The target is a TatD family hydrolase from Archaea.

Target sequence: MSKSENIPEPKKDLNFIDVHCHLPFPRPKKNDRLPPDKKQILDYFDKGGLYLITSTIDLETLKMTLKFKEDIDENYGFTCGWAPQTVTYTPKNKYNEIWNQWINYIRDNQGKYLGIGEIGLDFHHAKTLEKRNRQVEELEKIFQITKEFNKPYILHVRNPTKNEYDKKHPNHRFNQPDGATEEILRILSDYKINFKKVMFHCFSGPKEYGKILPEKGFTLSVPSSSYGFKNWRDATKDSPLDSLVTETDSYYQHPYKRGPYNTPSNVRYSIAALAYTHNITQEIVSEKTTENAINFFNLKIERN

Starting minibinder sequence: MLRILRYPNPDFYSENIYSYYELLIDDDGDIEKAYLVTYDDDKDKVLKVTEIKDLDEAFEKILENGI

Co-folded model of the target and the binder:
Amino acid sequence: MSKSENIPEPKKDLNFIDVHCHLPFPRPKKNDRLPPDKKQILDYFDKGGLYLITSTIDLETLKMTLKFKEDIDENYGFTCGWAPQTVTYTPKNKYNEIWNQWINYIRDNQGKYLGIGEIGLDFHHAKTLEKRNRQVEELEKIFQITKEFNKPYILHVRNPTKNEYDKKHPNHRFNQPDGATEEILRILSDYKINFKKVMFHCFSGPKEYGKILPEKGFTLSVPSSSYGFKNWRDATKDSPLDSLVTETDSYYQHPYKRGPYNTPSNVRYSIAALAYTHNITQEIVSEKTTENAINFFNLKIERN
Amino acid sequence: MLRILRYPNPDFYSENIYSYYELLIDDDGDIEKAYLVTYDDDKDKVLKVTEIKDLDEAFEKILENGI
């Protein structure tokens, strides 16, 4: 299934930027299937990676990343996130304390992070109107506080599948296949967020938004699973290359296997997939997506 | 010092009762303990905690489920 279209393998000696991974990631101490995170990042740079961007999702992953940067600092940056899953799974009796620590950090340390994210809406995992409204409310709070920070935003946006509607509110717009995407657009407009500073991370559709969102100025990121899986590949088939960046979402989104253990070096598979879908060379994709990432995050790359 | 990380588990129970993985990790990022927690959102109450002794299993399930 995954390689049925005979997509060319990634070329060697290209440059790339993985704009979204989750390294460092919690791990079992003796897992022979997964090299240490530091080794994977060093391999990424050795293979042509110019800059690596890791995404945090809450206060504790932020703390983990800050400690990890003591070991790897050059060309490795992070974003500060409060993911929709963080909204859902942080116990109510601890929520405000943890939130206050997180928001105070991002207010007081704006020079230390590249952007605000992963934040957004996940109507696939949040299946009731109450949970969906909680995500909207907390996302609105983030925009209200941070809209003057002049930082890029990195969005997690997951729409419901057909069977993920709230039965108590069967006709509610959040049940629609574009319900989270349309709510994001409403919120961004209401808070006057500059669409050119917004990225839809790991963009999965709906397909018509692959054209609509770039026309509005948004950046879309293409996961490495686009190499092996047609539905991921088709989401950005009609997107102009000038609006695209590449990511791995490591350790998620393996380019051609179902399951985990992706690595940042596999961002090369996103390049190969884009070259195929846009009928252009991998060299052109490498150059444009790297340029797009540098411009979106205003990256300062140390050259050795 | 141990840190607590929480990761999704797909909703299996009801609108207001859900589960998640809870990891206790050390300063090096290694998982010390893993739990599957069942929570009642309406009552703001933990209903059940099950320790997952096979840490590789917990790790693989977390990655399989996604964020």

All structures and binding outcomes here are model predictions, and experiments might show something different.

What happens when the starting binder takes Glu15Val in a loop and Ile25Lys in its second strand?

Prediction: The design underperforms the start by a wide margin in silico. Val15 still touches target Thr128 and keeps a backbone hydrogen bond to target Lys131, but cannot form glutamate's salt bridge with target Lys168. Lys25 rests against target Met64, as isoleucine does, while binder Gly29 loses its backbone hydrogen bond to target Arg27. Either the lost charge pair or a new charge beside methionine could be costly. The start remains the incumbent, the best design so far.

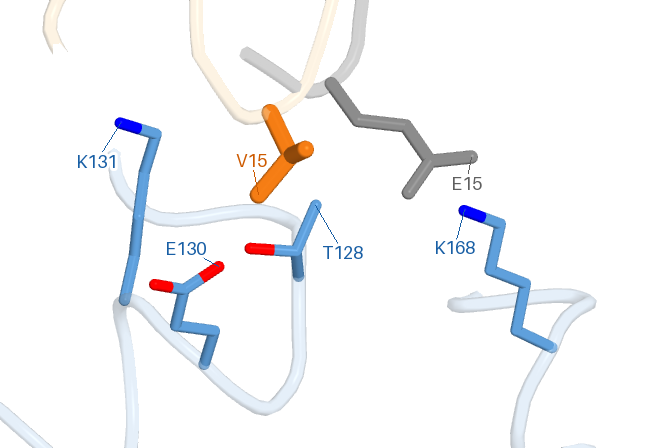
Glu15Val near target Thr128, Lys131 and Lys168, with the old side chain gray, the new one orange and target residues blue. Only one of the repeated predictions is pictured each time, with dashes for its possible hydrogen bonds; the text goes by what most predictions agree on, which may be fewer bonds.

How does the binder fare with Leu5Tyr in its first strand?

Prediction: It underperforms the incumbent, so Leu5 stays. Leucine lies against target Pro26 and Glu60. Tyrosine leaves Pro26, reaches target Thr61 and Met64, and hydrogen-bonds to the backbone of target Glu60. A compact hydrophobic fit against proline may be worth more than these additions.

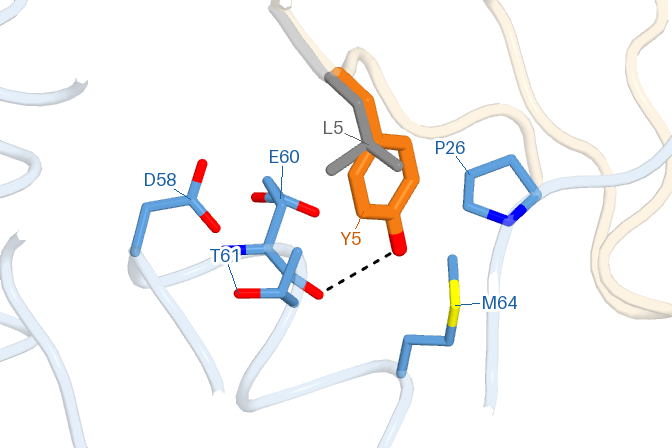
Leu5Tyr with target Pro26, Glu60, Thr61 and Met64.

What if two binder acids become amides, through Asp11Asn in a loop and Glu60Gln in the helix?

Prediction: The result is about level with the incumbent, and neither change is kept. Position 11 has no lasting target contact in either form. Binder Gln60 retains the hydrogen bond to target Tyr261 but gives up the packing against that ring and the salt bridge with target Arg33, suggesting that the bridge is dispensable.

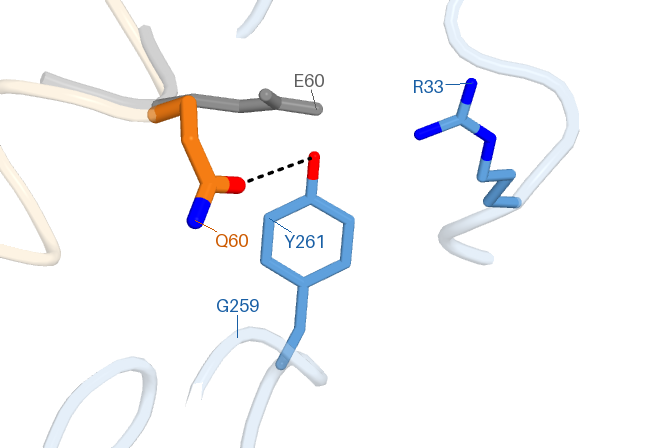
Binder Glu60Gln beside target Arg33 and Tyr261.

What does Ile67Tyr do at the binder's C-terminus?

Prediction: This design outperforms the incumbent in silico and takes its place. Both side chains touch target Ile57, Gln85 and Tyr252. Tyrosine trades target His22 for Ala83, and its backbone gains a hydrogen bond to Gln85. Elsewhere, binder Glu15 loses its backbone bond to target Lys131. The benefit may come from a better seated chain end, and need not come from the ring itself.

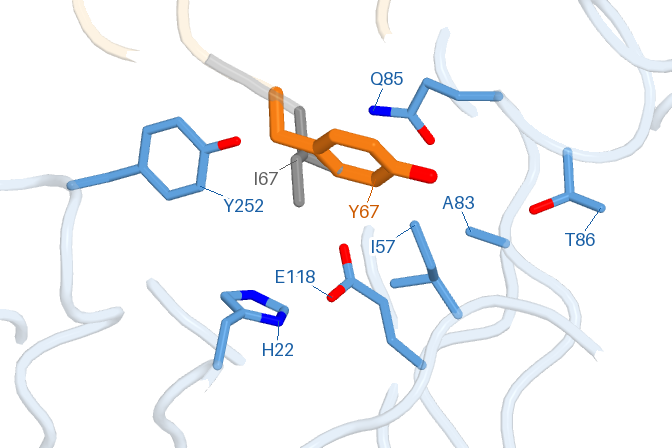
Ile67Tyr among target His22, Ile57, Ala83, Gln85 and Tyr252.

With Tyr67 in place, what comes of the binder loop change Tyr13Asn?

Prediction: The two designs perform about equally, and Tyr13 stays. Tyrosine has no steady partner on the target, and the smaller, polar asparagine only grazes target Tyr89, His125 and Lys127. Apparently little is lost or gained.

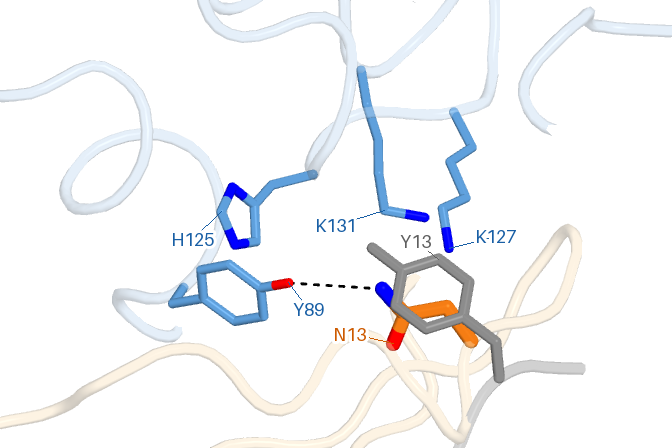
Tyr13Asn near target Tyr89, His125 and Lys127.

Suppose Arg6Glu reverses a charge in the binder's first strand: what follows?

Prediction: The design falls far behind the incumbent in silico and is dropped. Arg6 leans on target Pro91, whereas Glu6 forms a salt bridge with target Lys94, as binder Glu22 now does too. Along the same strand, however, binder Arg3 loses its bridge to target Glu60, Leu5 leaves target Thr61, and Pro8 leaves target His125. The new attraction may pull the strand out of position, so an appealing charge pair has to be judged together with its neighbors.

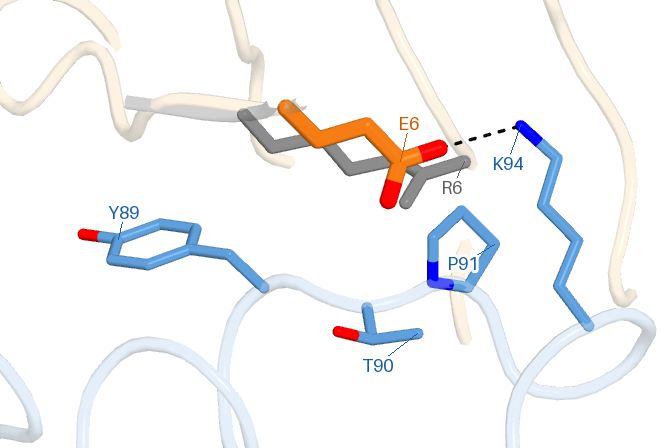
Arg6Glu with target Pro91 and Lys94.

How do two new aromatics fare, Asp44Tyr in the binder's fourth strand and Leu63Phe in its helix?

Prediction: Together they underperform the incumbent, and both are discarded. Tyr44 keeps aspartate's contact with target Lys92 and adds Asn93. Phe63 holds on to target Tyr251, Tyr252 and Tyr261 but loses leucine's contacts with target Phe25 and Pro260. Binder Tyr7 also parts from Phe25. A rigid ring may fit this aromatic cluster less well than leucine, though the two changes cannot be separated.

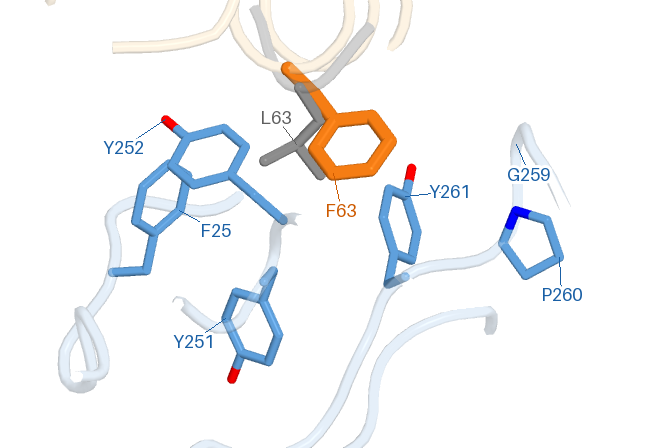
Leu63Phe among target Phe25, Tyr251, Tyr252, Pro260 and Tyr261.

And if Asp44Tyr is paired with Leu23Lys, in the binder's second strand?

Prediction: This pair underperforms severely, leaving the incumbent in place. In the incumbent, Leu23 covers target Pro26 and Asp44 touches target Lys92. The changed binder cannot be placed reliably on the target, so its contacts are unknown. Putting a charge on the nonpolar proline patch is a plausible cause, but Tyr44 may contribute.

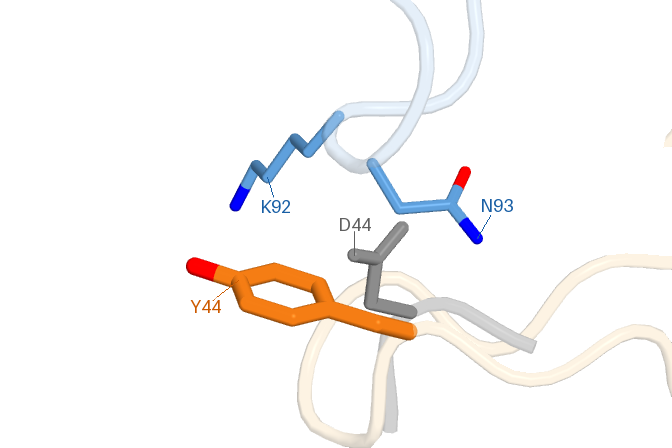
Asp44Tyr with target Lys92 and Asn93.

What is the effect of Arg3Phe, early in the binder's first strand?

Prediction: It roughly matches the incumbent and is not adopted. Arginine's salt bridge with target Glu60 gives way to ring contacts with target Lys63 and Met64, and the backbone of binder Ile4 gains a hydrogen bond to that glutamate. These gains seem to offset the lost charge pair.

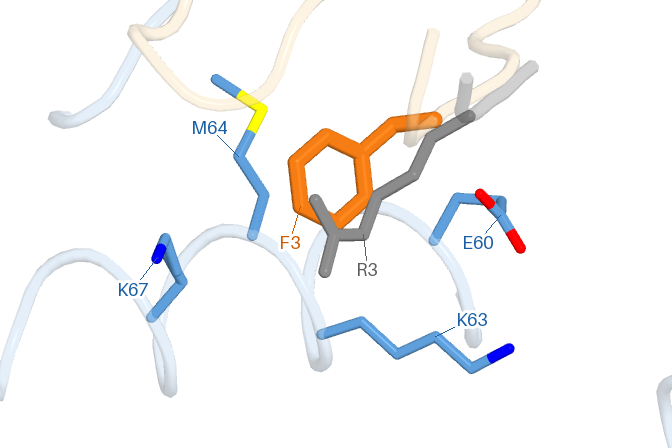
Arg3Phe beside target Glu60, Lys63 and Met64.

Where does Phe59Asn, in the binder's helix, leave the design?

Prediction: About even with the incumbent in silico, so Phe59 remains. The ring touches target Phe25, Pro26, Arg27, Pro28, Leu34, Tyr251 and Tyr261, while asparagine keeps only Pro28. Binder Glu64 picks up target Pro260, but the contacts do not explain why losing so much packing costs so little.

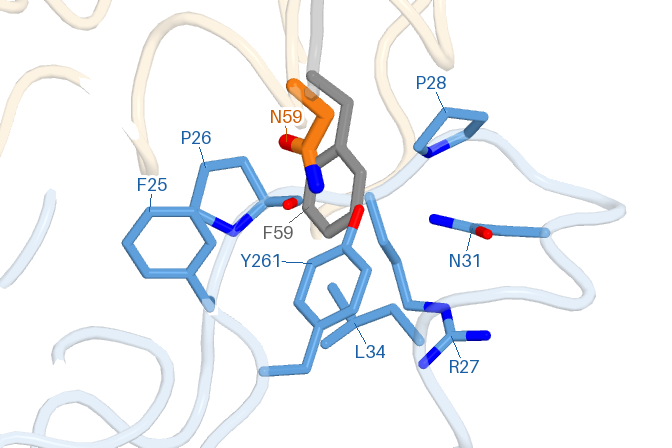
Phe59Asn among target Phe25, Pro26, Arg27, Pro28, Leu34 and Tyr261.

What about combining Arg3Leu in the binder's first strand with Tyr67Ala at its terminus?

Prediction: The design neither outperforms nor underperforms the incumbent, which stands. Leu3, like phenylalanine, swaps the bridge to target Glu60 for contact with target Lys63 and Met64. Ala67 loses target Ile57 and Ala83 but keeps Tyr252 and the backbone hydrogen bond to Gln85. Tyrosine and alanine share that bond and isoleucine lacks it, hinting that it matters more than bulk, although Leu3 could be masking a loss.

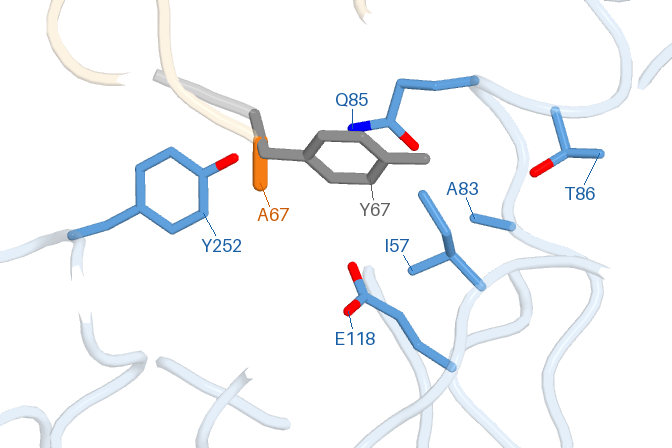
Tyr67Ala with target Ile57, Ala83, Gln85 and Tyr252.

How does the design respond to Glu60Lys, a charge reversal in the binder's helix?

Prediction: Performance is essentially unchanged, and glutamate is retained. Lysine abandons both the salt bridge with target Arg33 and the contacts with target Tyr261, finding no stable partner. As with glutamine, the result suggests that this binder position contributes little.

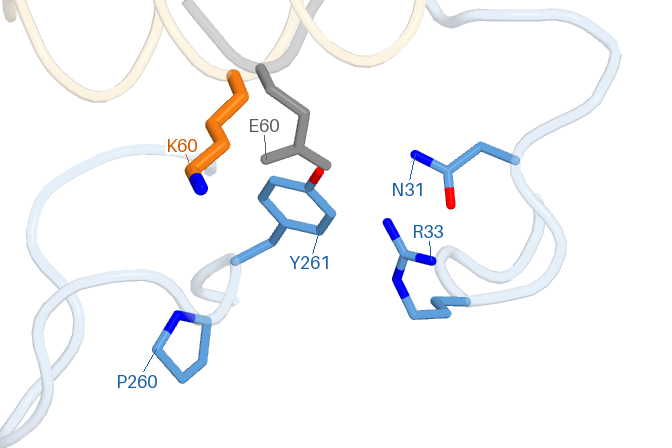
Binder Glu60Lys near target Arg33 and Tyr261.

What do two binder loop changes, Glu15Asp and Asp30Tyr, do together?

Prediction: They outperform the incumbent in silico, and both are carried forward. In the incumbent, Glu15 has no settled contact. The shorter Asp15 recovers what glutamate has in the starting design: contact with target Thr128, a backbone hydrogen bond to target Lys131 and a salt bridge with target Lys168. Tyr30 keeps aspartate's contact with target Lys29 and adds Arg27, both long side chains that can accommodate a ring alongside. Either change, or both, could account for the gain.

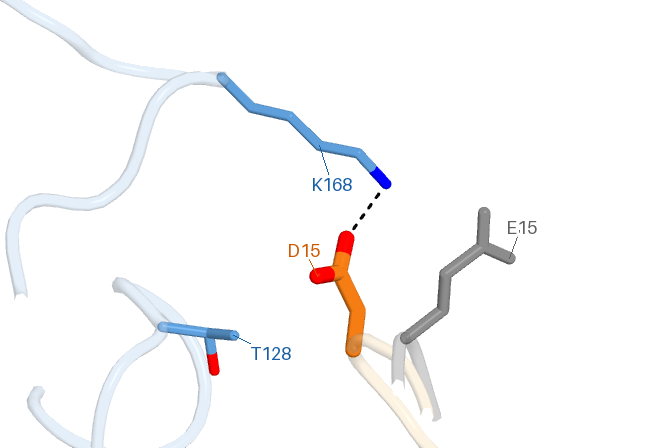
Glu15Asp with target Thr128 and Lys168.

How does Tyr13Asn fare in the binder's loop now that Asp15 is nearby?

Prediction: It is again on a par with the incumbent, and Tyr13 stays. Where tyrosine makes no persistent contact, Asn13 now hydrogen-bonds to target Tyr89 and the backbone of target His125, and binder Pro10 engages target His125 and Lys127. The new polar bonds may only repay the cost of displacing water.

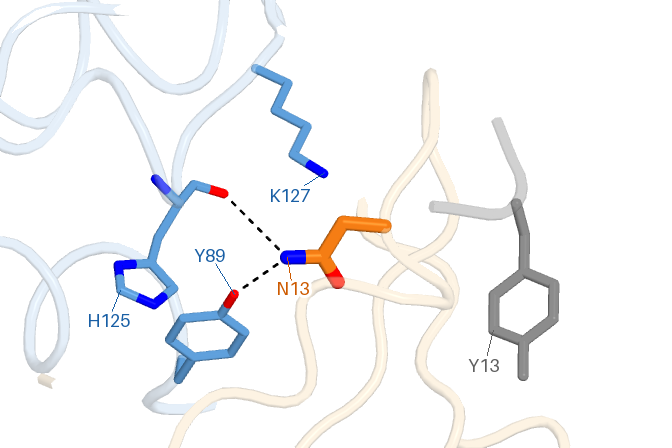
Tyr13Asn near target Tyr89, His125 and Lys127, with the old binder laid onto the new pose.

The best design overall carries Glu15Asp, Asp30Tyr and Ile67Tyr. It outperforms the start in silico, and its interface is predicted with confidence.

Final sequence: MLRILRYPNPDFYSDNIYSYYELLIDDDGYIEKAYLVTYDDDKDKVLKVTEIKDLDEAFEKILENGY

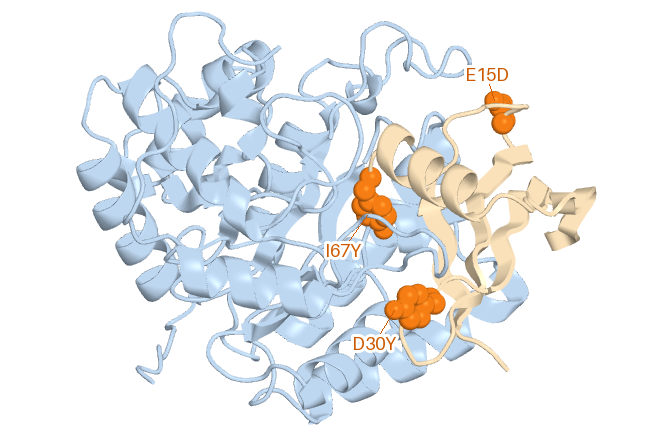
The final complex, with the target pale blue, the binder pale orange and side chains that differ from the start as orange spheres.

What, then, does this target want from a binder? The predictions favor hydrophobic cover over target Phe25 and Pro26, with leucine at binder positions 5, 23 and 63, though only position 5 is tested alone. They favor a terminal residue whose backbone bonds to target Gln85, with tyrosine preferred to isoleucine. They also favor, as a pair, a short acid at binder position 15 facing target Lys168 and an aromatic at position 30 beside target Arg27 and Lys29. Binder Gly29 and Ile31 bond to the backbone of target Arg27, and binder Pro8, Tyr18 and Tyr20 surround target Tyr89, but no change probes these positions.

Binder positions 3, 11, 13 and 60 tolerate the changes tried, as does 59 despite its broad contacts. The predictions argue against glutamate at binder position 6 and tyrosine at 5, and against the pairs Val15 with Lys25, Tyr44 with Phe63, and Tyr44 with Lys23. A new contact appears most useful when it leaves the surrounding interface seated.